# Reshaping a minibinder for a putative Mycobacteriales thioesterase

The target, a putative thioesterase from Mycobacteriales: MAEKSVVHTHRIPVRWSDFDMYRHMMNANYIELAQEARFAFAKDYFWSQDADFASVVRHLDVDFRYPLIWNGNHTVTVESQVTRVGNTSFTVYQEVKDTQGTVTCVIECVQVVVNEATQLPRPLTDKEKDILLNTAAVTVDE

The starting minibinder: GRVSIDFSPEEMKQLLLLQLLRRAERGEGAGSEEAVRRFLRRNRSFLEKVPNARFREAFARFS

Backbone model:
């Protein structure tokens, strides 16, 4: 797939119970939607290739911009994009979009790669860097 | 509005367990259940002190 976008897109079903009495998505649910999208990202780019890849969130920035309003449409879109690859870490930039394409929430997530057996941080492998860089919008030499 | 969160090493361990549990529940990745069992074995004393129902259920299921 030579024309594959550097942006990973994941569509997530939502239910009325994910919204408050004013039909606004609860703030905590945005974080869970972003987490679901990062799970799908790992599945699509790593586990589907039989890569033993595990990472954990070290830092999370969340910018709640607009209420996501339940309007009978049961699907939310999360776009995810790698914006930085370090030695043991990488950053995923995410946008939670409503059905109109409005960016309701922006998440920036710094993840640390861990060895599953030792549970300690470890350097990214060359293969892992290649996978992340293939999906990255910007590569910063640090 | 904006919120920033830095996770402590202990919180990162808890997040890692939750990720491993999710992988095992969904059958994602070879050895996903063994990864959970290994994590619980290595971190038993720490995790038993954390008041989290998902962790208690994990011990019951994977111990």
């Amino acid at each position: 797939m030579a024309e594959k976008s550097v942006v990973h897109t994941h569509r997530i079903p939502v239910r009325w119970s994910d919204f408050d009495m004013y039909r606004h998505m609860m703030n905590a649910n945005y974080i869970e939607l972003a987490q679901e999208a990062r799970f799908a990202f790992a599945k699509d780019y790593f586990w589907s290739q039989d890569a033993d890849f595990a990472s954990v969130v070290r830092h999370l920035d969340v910018d709640f911009r607009y209420p996501l309003i339940w309007n009978g449409n049961h699907t939310v879109t999360v776009e995810s994009q790698v914006t930085r690859v370090g030695n043991t870490s990488f950053t995923v930039y995410q946008e939670v979009k409503d059905t109109q394409g409005t960016v309701t929430c922006v998440i920036e997530c710094v993840q640390v790669v861990v060895n599953e057996a030792t549970q300690l941080p470890r350097p990214l492998t060359d293969k892992e860097k290649d996978i992340l860089l293939n999906t990255a919008a910007v590569t910063v030499d640090e | 509005g904006r919120v920033s969160i830095d996770f402590s090493p202990e919180e990162m361990k808890q997040l890692l367990l939750l990720q491993l549990l999710r992988r095992a529940e969904r059958g994602e990745g070879a050895g996903s259940e063994e990864a959970v069992r290994r994590f619980l074995r290595r971190n038993r004393s720490f995790l038993e002190k954390v008041p989290n129902a998902r962790f208690r259920e994990a011990f019951a299921r994977f111990s």

The site on the target includes a strand from Ala54 to Phe64, a helical face bearing Glu36, Phe39, Lys43 and Trp47, and loops carrying Ala51, Asp52, Glu116, Ala117 and Gln119. The binder pairs its own strand with the target's and covers the neighbouring surface with two helices.

All structures and effects on binding here are computed, not measured. Each trial modifies the parent, the best design so far, and substitutions are always in the binder.

## The paired strands and the helices beside them

Trial 1 puts methionine in place of Gly1, leucine in place of Ile5 and glutamate in place of Phe7. Against the parent, this is predicted to give a far poorer binder. All three original residues make backbone hydrogen bonds to the target's strand, and Phe7 also rests against target Val57 and Arg58. The variant cannot be placed reliably, so its contacts are unknown.

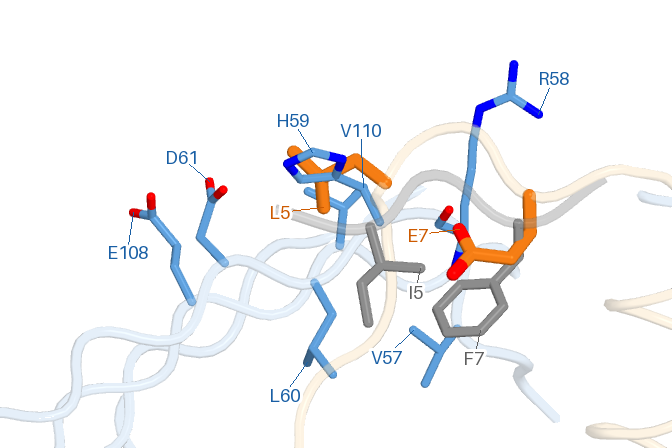
Leucine in place of Ile5 and glutamate in place of Phe7, laid onto the parent's pose near target Val57 to Asp61, with old side chains gray, new ones orange and target residues blue. The close-ups each come from a single predicted structure, whose polar contacts are dashed; the text follows the consensus of the predictions, so the two can differ.

In trial 2, swapping in glutamate for Phe7, methionine for Arg22 and tyrosine for Glu28 is expected to leave a far weaker binder, again with no dependable pose. In the parent, Arg22 lies against target Gln35 and Phe39, and Glu28 forms a salt bridge with target Lys43. Both trials replace Phe7's ring with a charge, a plausible shared cause that neither isolates.

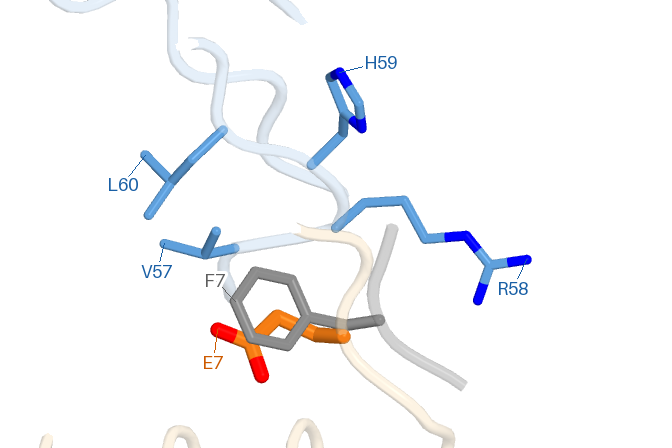
Glutamate in place of Phe7, near target Val57 to Leu60.

Trial 3 has alanine in place of Val3, isoleucine in place of Gln19 and arginine in place of Ala35. Modelled with the target, it is seemingly a stronger binder. Ala3 keeps the backbone bond to target Val62, while position 19 trades a hydrogen bond to target Ser55 for packing against Val56. Where Ala35 only grazes target Glu116, the long, positive arginine forms salt bridges with target Asp52 and Glu116 and hydrogen-bonds to the backbone of Ala51. That charge match may explain the gain, though the substitutions are not separated. All three carry forward.

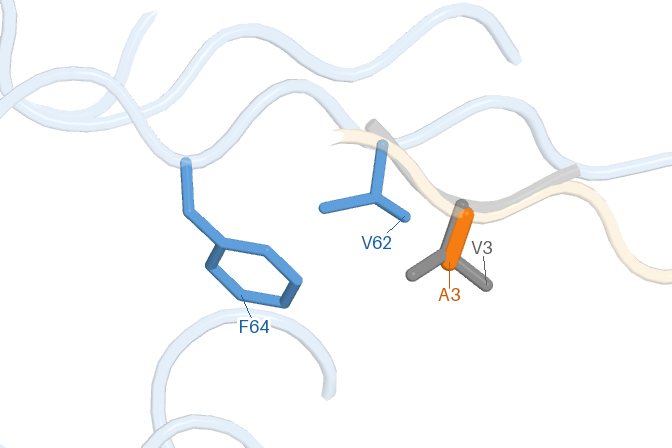
Alanine in place of Val3, near target Val62 and Phe64.

## Where the first helix meets the strands

Trial 4 tries glutamine in place of Leu15, and the predicted result is an improvement in binding. Leucine hardly reaches target Val56 and Val57. Glutamine fits against both and hydrogen-bonds to the Val57 backbone, suggesting that its amide satisfies a polar group leucine cannot. Gln15 joins the parent.

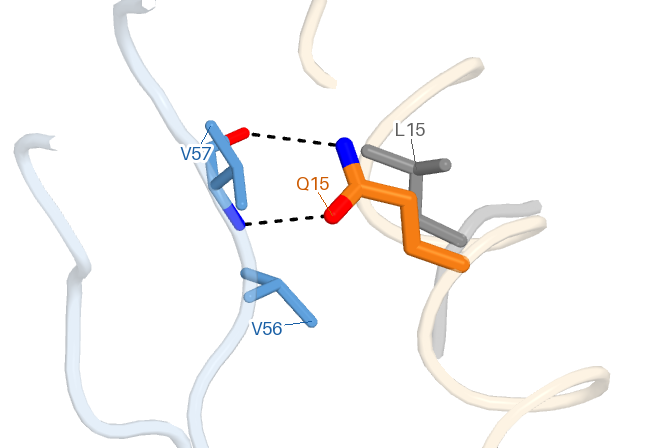
Glutamine in place of Leu15, near target Val56 and Val57.

Trial 5 puts lysine in place of Met12, and the prediction, in a word, is worse. Methionine covers target Val56, Val57 and Arg58, whereas lysine loses Val57. A positive charge probably suits this spot poorly, beside valines and an arginine.

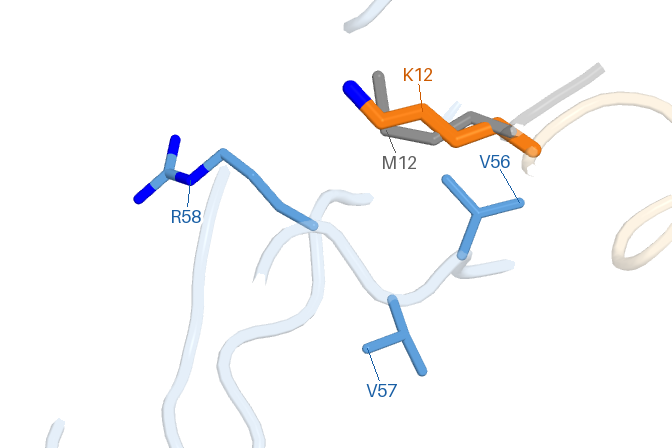
Lysine in place of Met12, near target Val56, Val57 and Arg58.

In trial 6, valine in place of Ile5 leaves predicted binding about as it is. The shorter side chain gives up packing against target Leu60, but the backbone bonds to His59 and Leu60 persist and appear sufficient. The parent keeps Ile5.

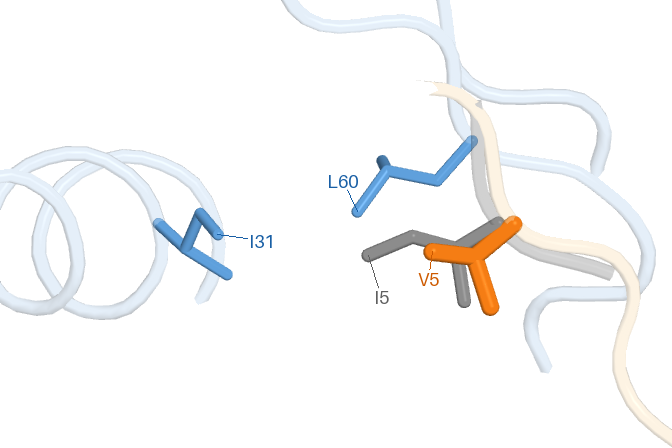
Valine in place of Ile5, near target Ile31 and Leu60.

## The target's helical face

Trial 7 puts alanine in place of Leu20, lysine in place of Arg26 and aspartate in place of Glu28, and is predicted to give a poorer binder than the parent. Position 20 loses touch with target Glu116. Lys26 keeps neither arginine's salt bridge to target Glu36 nor its packing against Phe39, and Asp28 touches target Lys43 without the former salt bridge. Preserving a charge, it seems, does not make up for shorter reach.

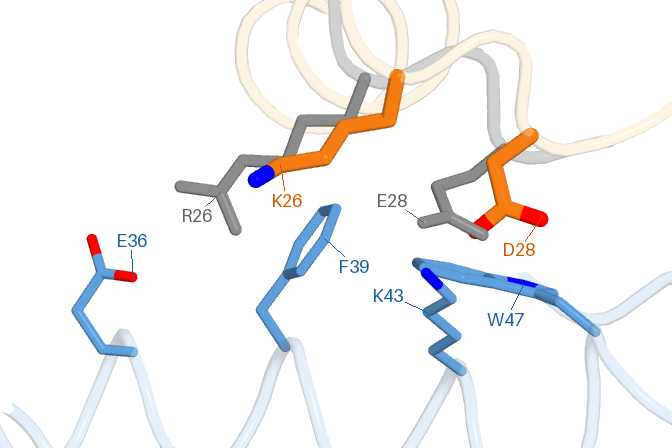
Lysine in place of Arg26 and aspartate in place of Glu28, near target Glu36, Phe39, Lys43 and Trp47.

## The strand edge and the target's loops

In trial 8, swapping in proline for Asp6 is expected to leave a roughly equal binder. The hydrogen bond to target His59 becomes a packing contact. Binder Ile5 also loses its bond to that histidine while Ser4 gains one, so the changes may offset each other. Asp6 stays.

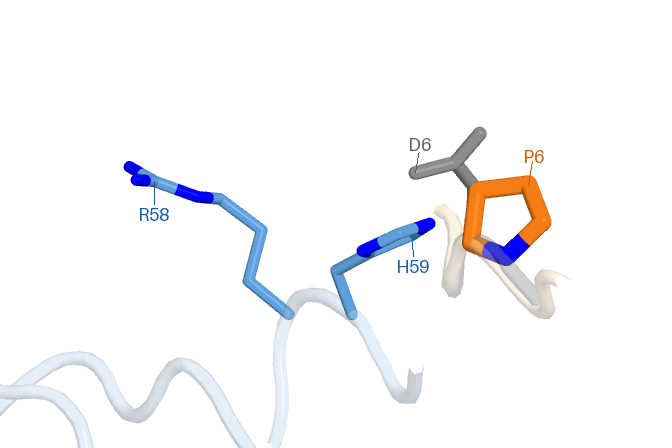
Proline in place of Asp6, near target Arg58 and His59.

Trial 9, with glycine in place of Ala3, seems little different as a binder when modelled. The hydrogen bond to target Val62 runs between backbones and survives without a side chain. The parent is unchanged.

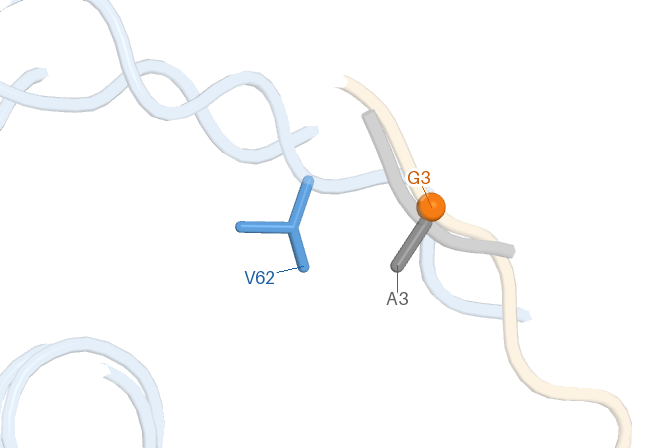
Glycine in place of Ala3, near target Val62.

Trial 10 introduces threonine in place of Ile19 and valine in place of Arg35, and the computed result is weaker binding. Ile19 sits against target Trp47 in this parent, but threonine only brushes it. Valine, short and uncharged, loses arginine's bonds to target Ala51, Asp52 and Glu116. Binder Arg23 picks up a salt bridge to Glu116, apparently without compensating.

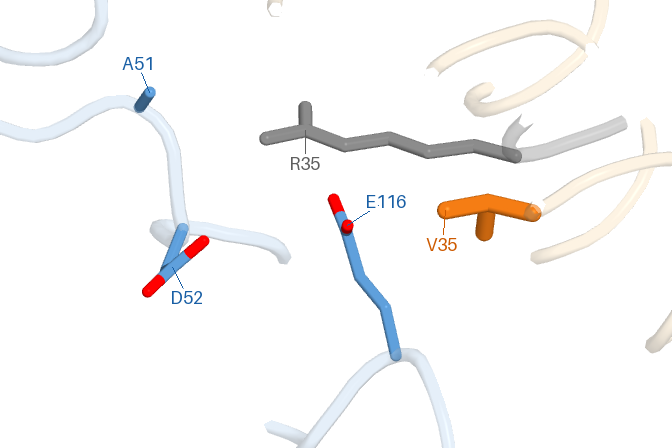
Valine in place of Arg35, near target Ala51, Asp52 and Glu116.

Trial 11 has isoleucine in place of Phe7 and tyrosine in place of the binder's Phe39. The predicted verdict is worse. Ile7 retains the contacts with target Val57 and Arg58, and Tyr39 adds a hydrogen bond to target Gln119, so the contacts do not explain the decline.

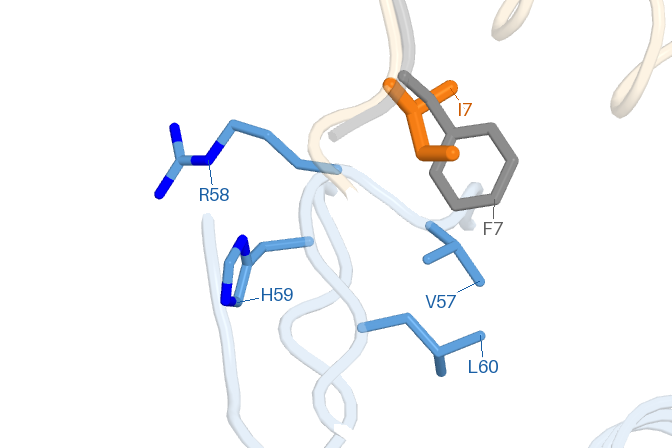
Isoleucine in place of Phe7, near target Val57 to Leu60.

In trial 12, methionine in place of Ala3 leaves modelled binding much the same. It keeps the backbone bond and adds packing against target Val62 and Phe64, to no evident benefit. Ala3 stays.

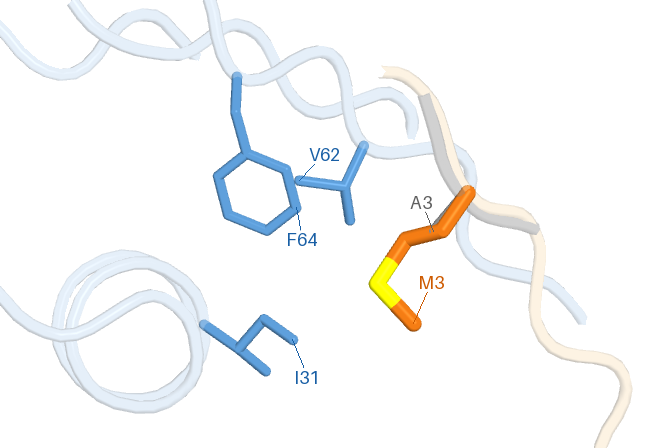
Methionine in place of Ala3, near target Ile31, Val62 and Phe64.

Trial 13 puts leucine in place of Lys13, threonine in place of Arg35 and lysine in place of Arg42, and is predicted to bind less well than the parent. Position 13 still touches target Gln119. Thr35 loses the salt bridges to target Asp52 and Glu116, while Lys42 gives up a hydrogen bond to the target's Ala117 backbone and settles against Gln119. Either loss could contribute.

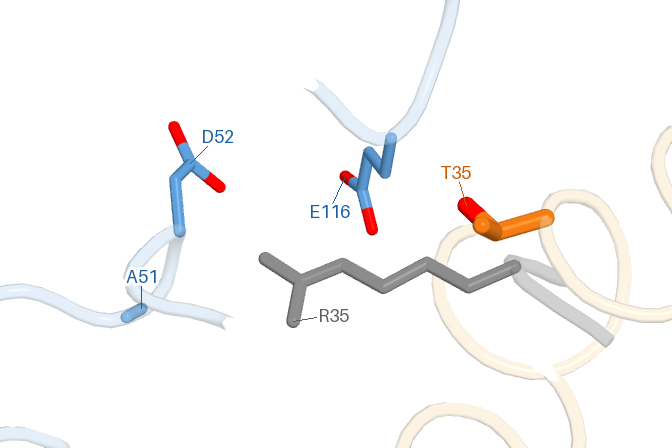
Threonine in place of Arg35, near target Ala51, Asp52 and Glu116.

In trial 14, swapping in valine for Ala3, leucine for Gln15 and alanine for Arg35 is expected to leave a far weaker binder. No trustworthy pose emerges, but the new side chains cannot reproduce Gln15's hydrogen bond or Arg35's salt bridges. This variant is the starting design plus Ile19, which suggests that isoleucine alone cannot sustain the earlier gains.

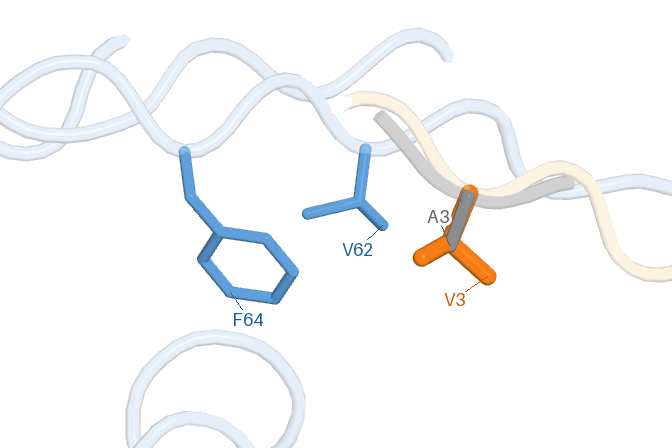
Valine in place of Ala3, near target Val62 and Phe64.

Trial 15, with tryptophan in place of Ala3, appears about as good a binder in the modelled complex. The backbone bond to target Val62 holds, and the large ring reaches target Asn27, Ile31 and Phe64. Extra contact here again brings no clear reward, and the parent keeps alanine.

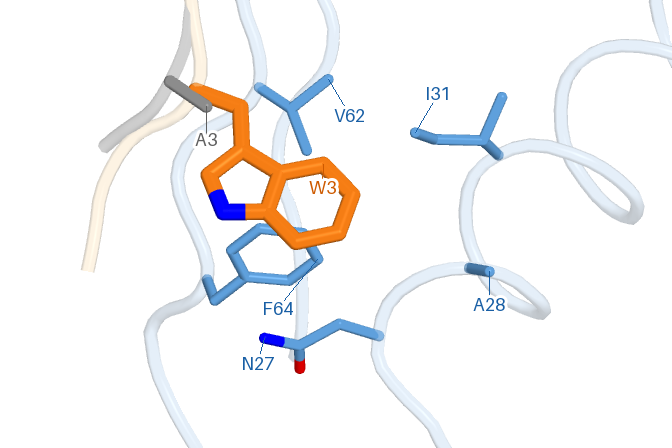
Tryptophan in place of Ala3, near target Asn27, Ile31, Val62 and Phe64.

## The strand's tip and the binder's helices

In trial 16, serine in place of Gly1 and phenylalanine in place of Leu17 strengthen predicted binding. Ser1 keeps glycine's backbone bond to target Phe64, and neither residue at position 17 holds a lasting contact with the target. Binder Lys13 gains a hydrogen bond to target Gln119, so the benefit may be indirect, but its source is unclear. Both substitutions carry forward.

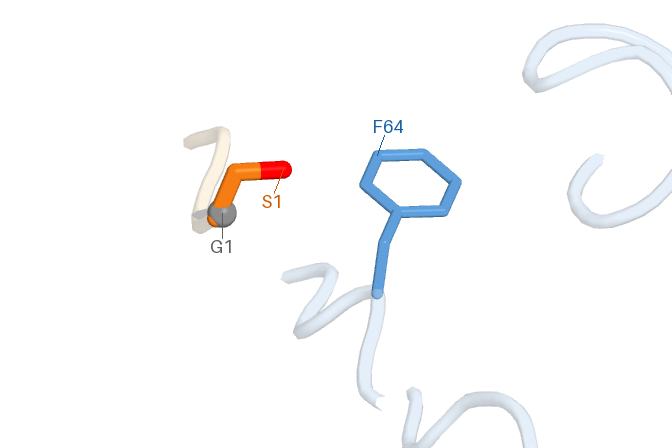
Serine in place of Gly1, near target Phe64.

Trial 17 puts glutamine in place of Ile19, tyrosine in place of Arg22 and alanine in place of Arg35. The expected result is reduced binding. Gln19 touches more of the target than isoleucine and bonds to its Ser55 backbone, while Tyr22 adds contact with target Trp47. Ala35, however, loses the links to target Ala51, Asp52 and Glu116, which probably outweighs those additions.

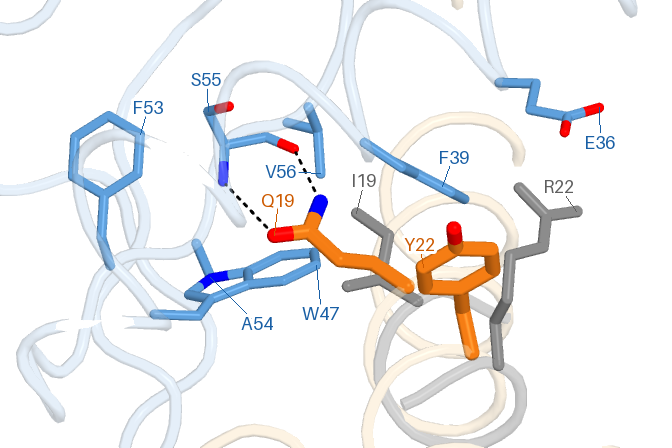
Glutamine in place of Ile19 and tyrosine in place of Arg22, near target Phe39, Trp47, Ala54 and Ser55.

## The whole interface

The best design overall comes from trial 16: SRASIDFSPEEMKQQLFLILLRRAERGEGAGSEERVRRFLRRNRSFLEKVPNARFREAFARFS

It differs from the start by Ser1, Ala3, Gln15, Phe17, Ile19 and Arg35. It is predicted to bind far better, with a confidently modelled interface.

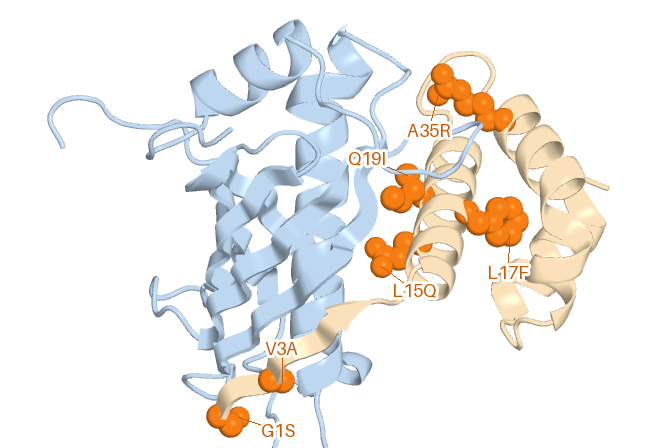
The final complex, with the target pale blue, the binder pale orange and side chains that differ from the start as orange spheres.

The predictions favor a binder strand whose backbone pairs with target Arg58 to Phe64. Binder position 3 tolerates sizes from glycine to tryptophan, and valine at 5 or proline at 6 makes little difference. Phenylalanine is the safest choice at 7, although it is never replaced alone. Beside target Val56 and Val57, they favor uncharged methionine at 12 and hydrogen-bonding glutamine at 15.

Elsewhere they favor long, complementary charges, especially binder Arg35 facing target Asp52 and Glu116. Every trial that removes it fares worse, though always alongside other substitutions. More tentatively, they support keeping binder Arg26 and Glu28 opposite target Glu36 and Lys43, nonpolar Ile19 against target Trp47, and Ser1 together with Phe17. They argue against glutamate at 7, lysine at 12, shortened salt-bridge partners and small neutral side chains at 35.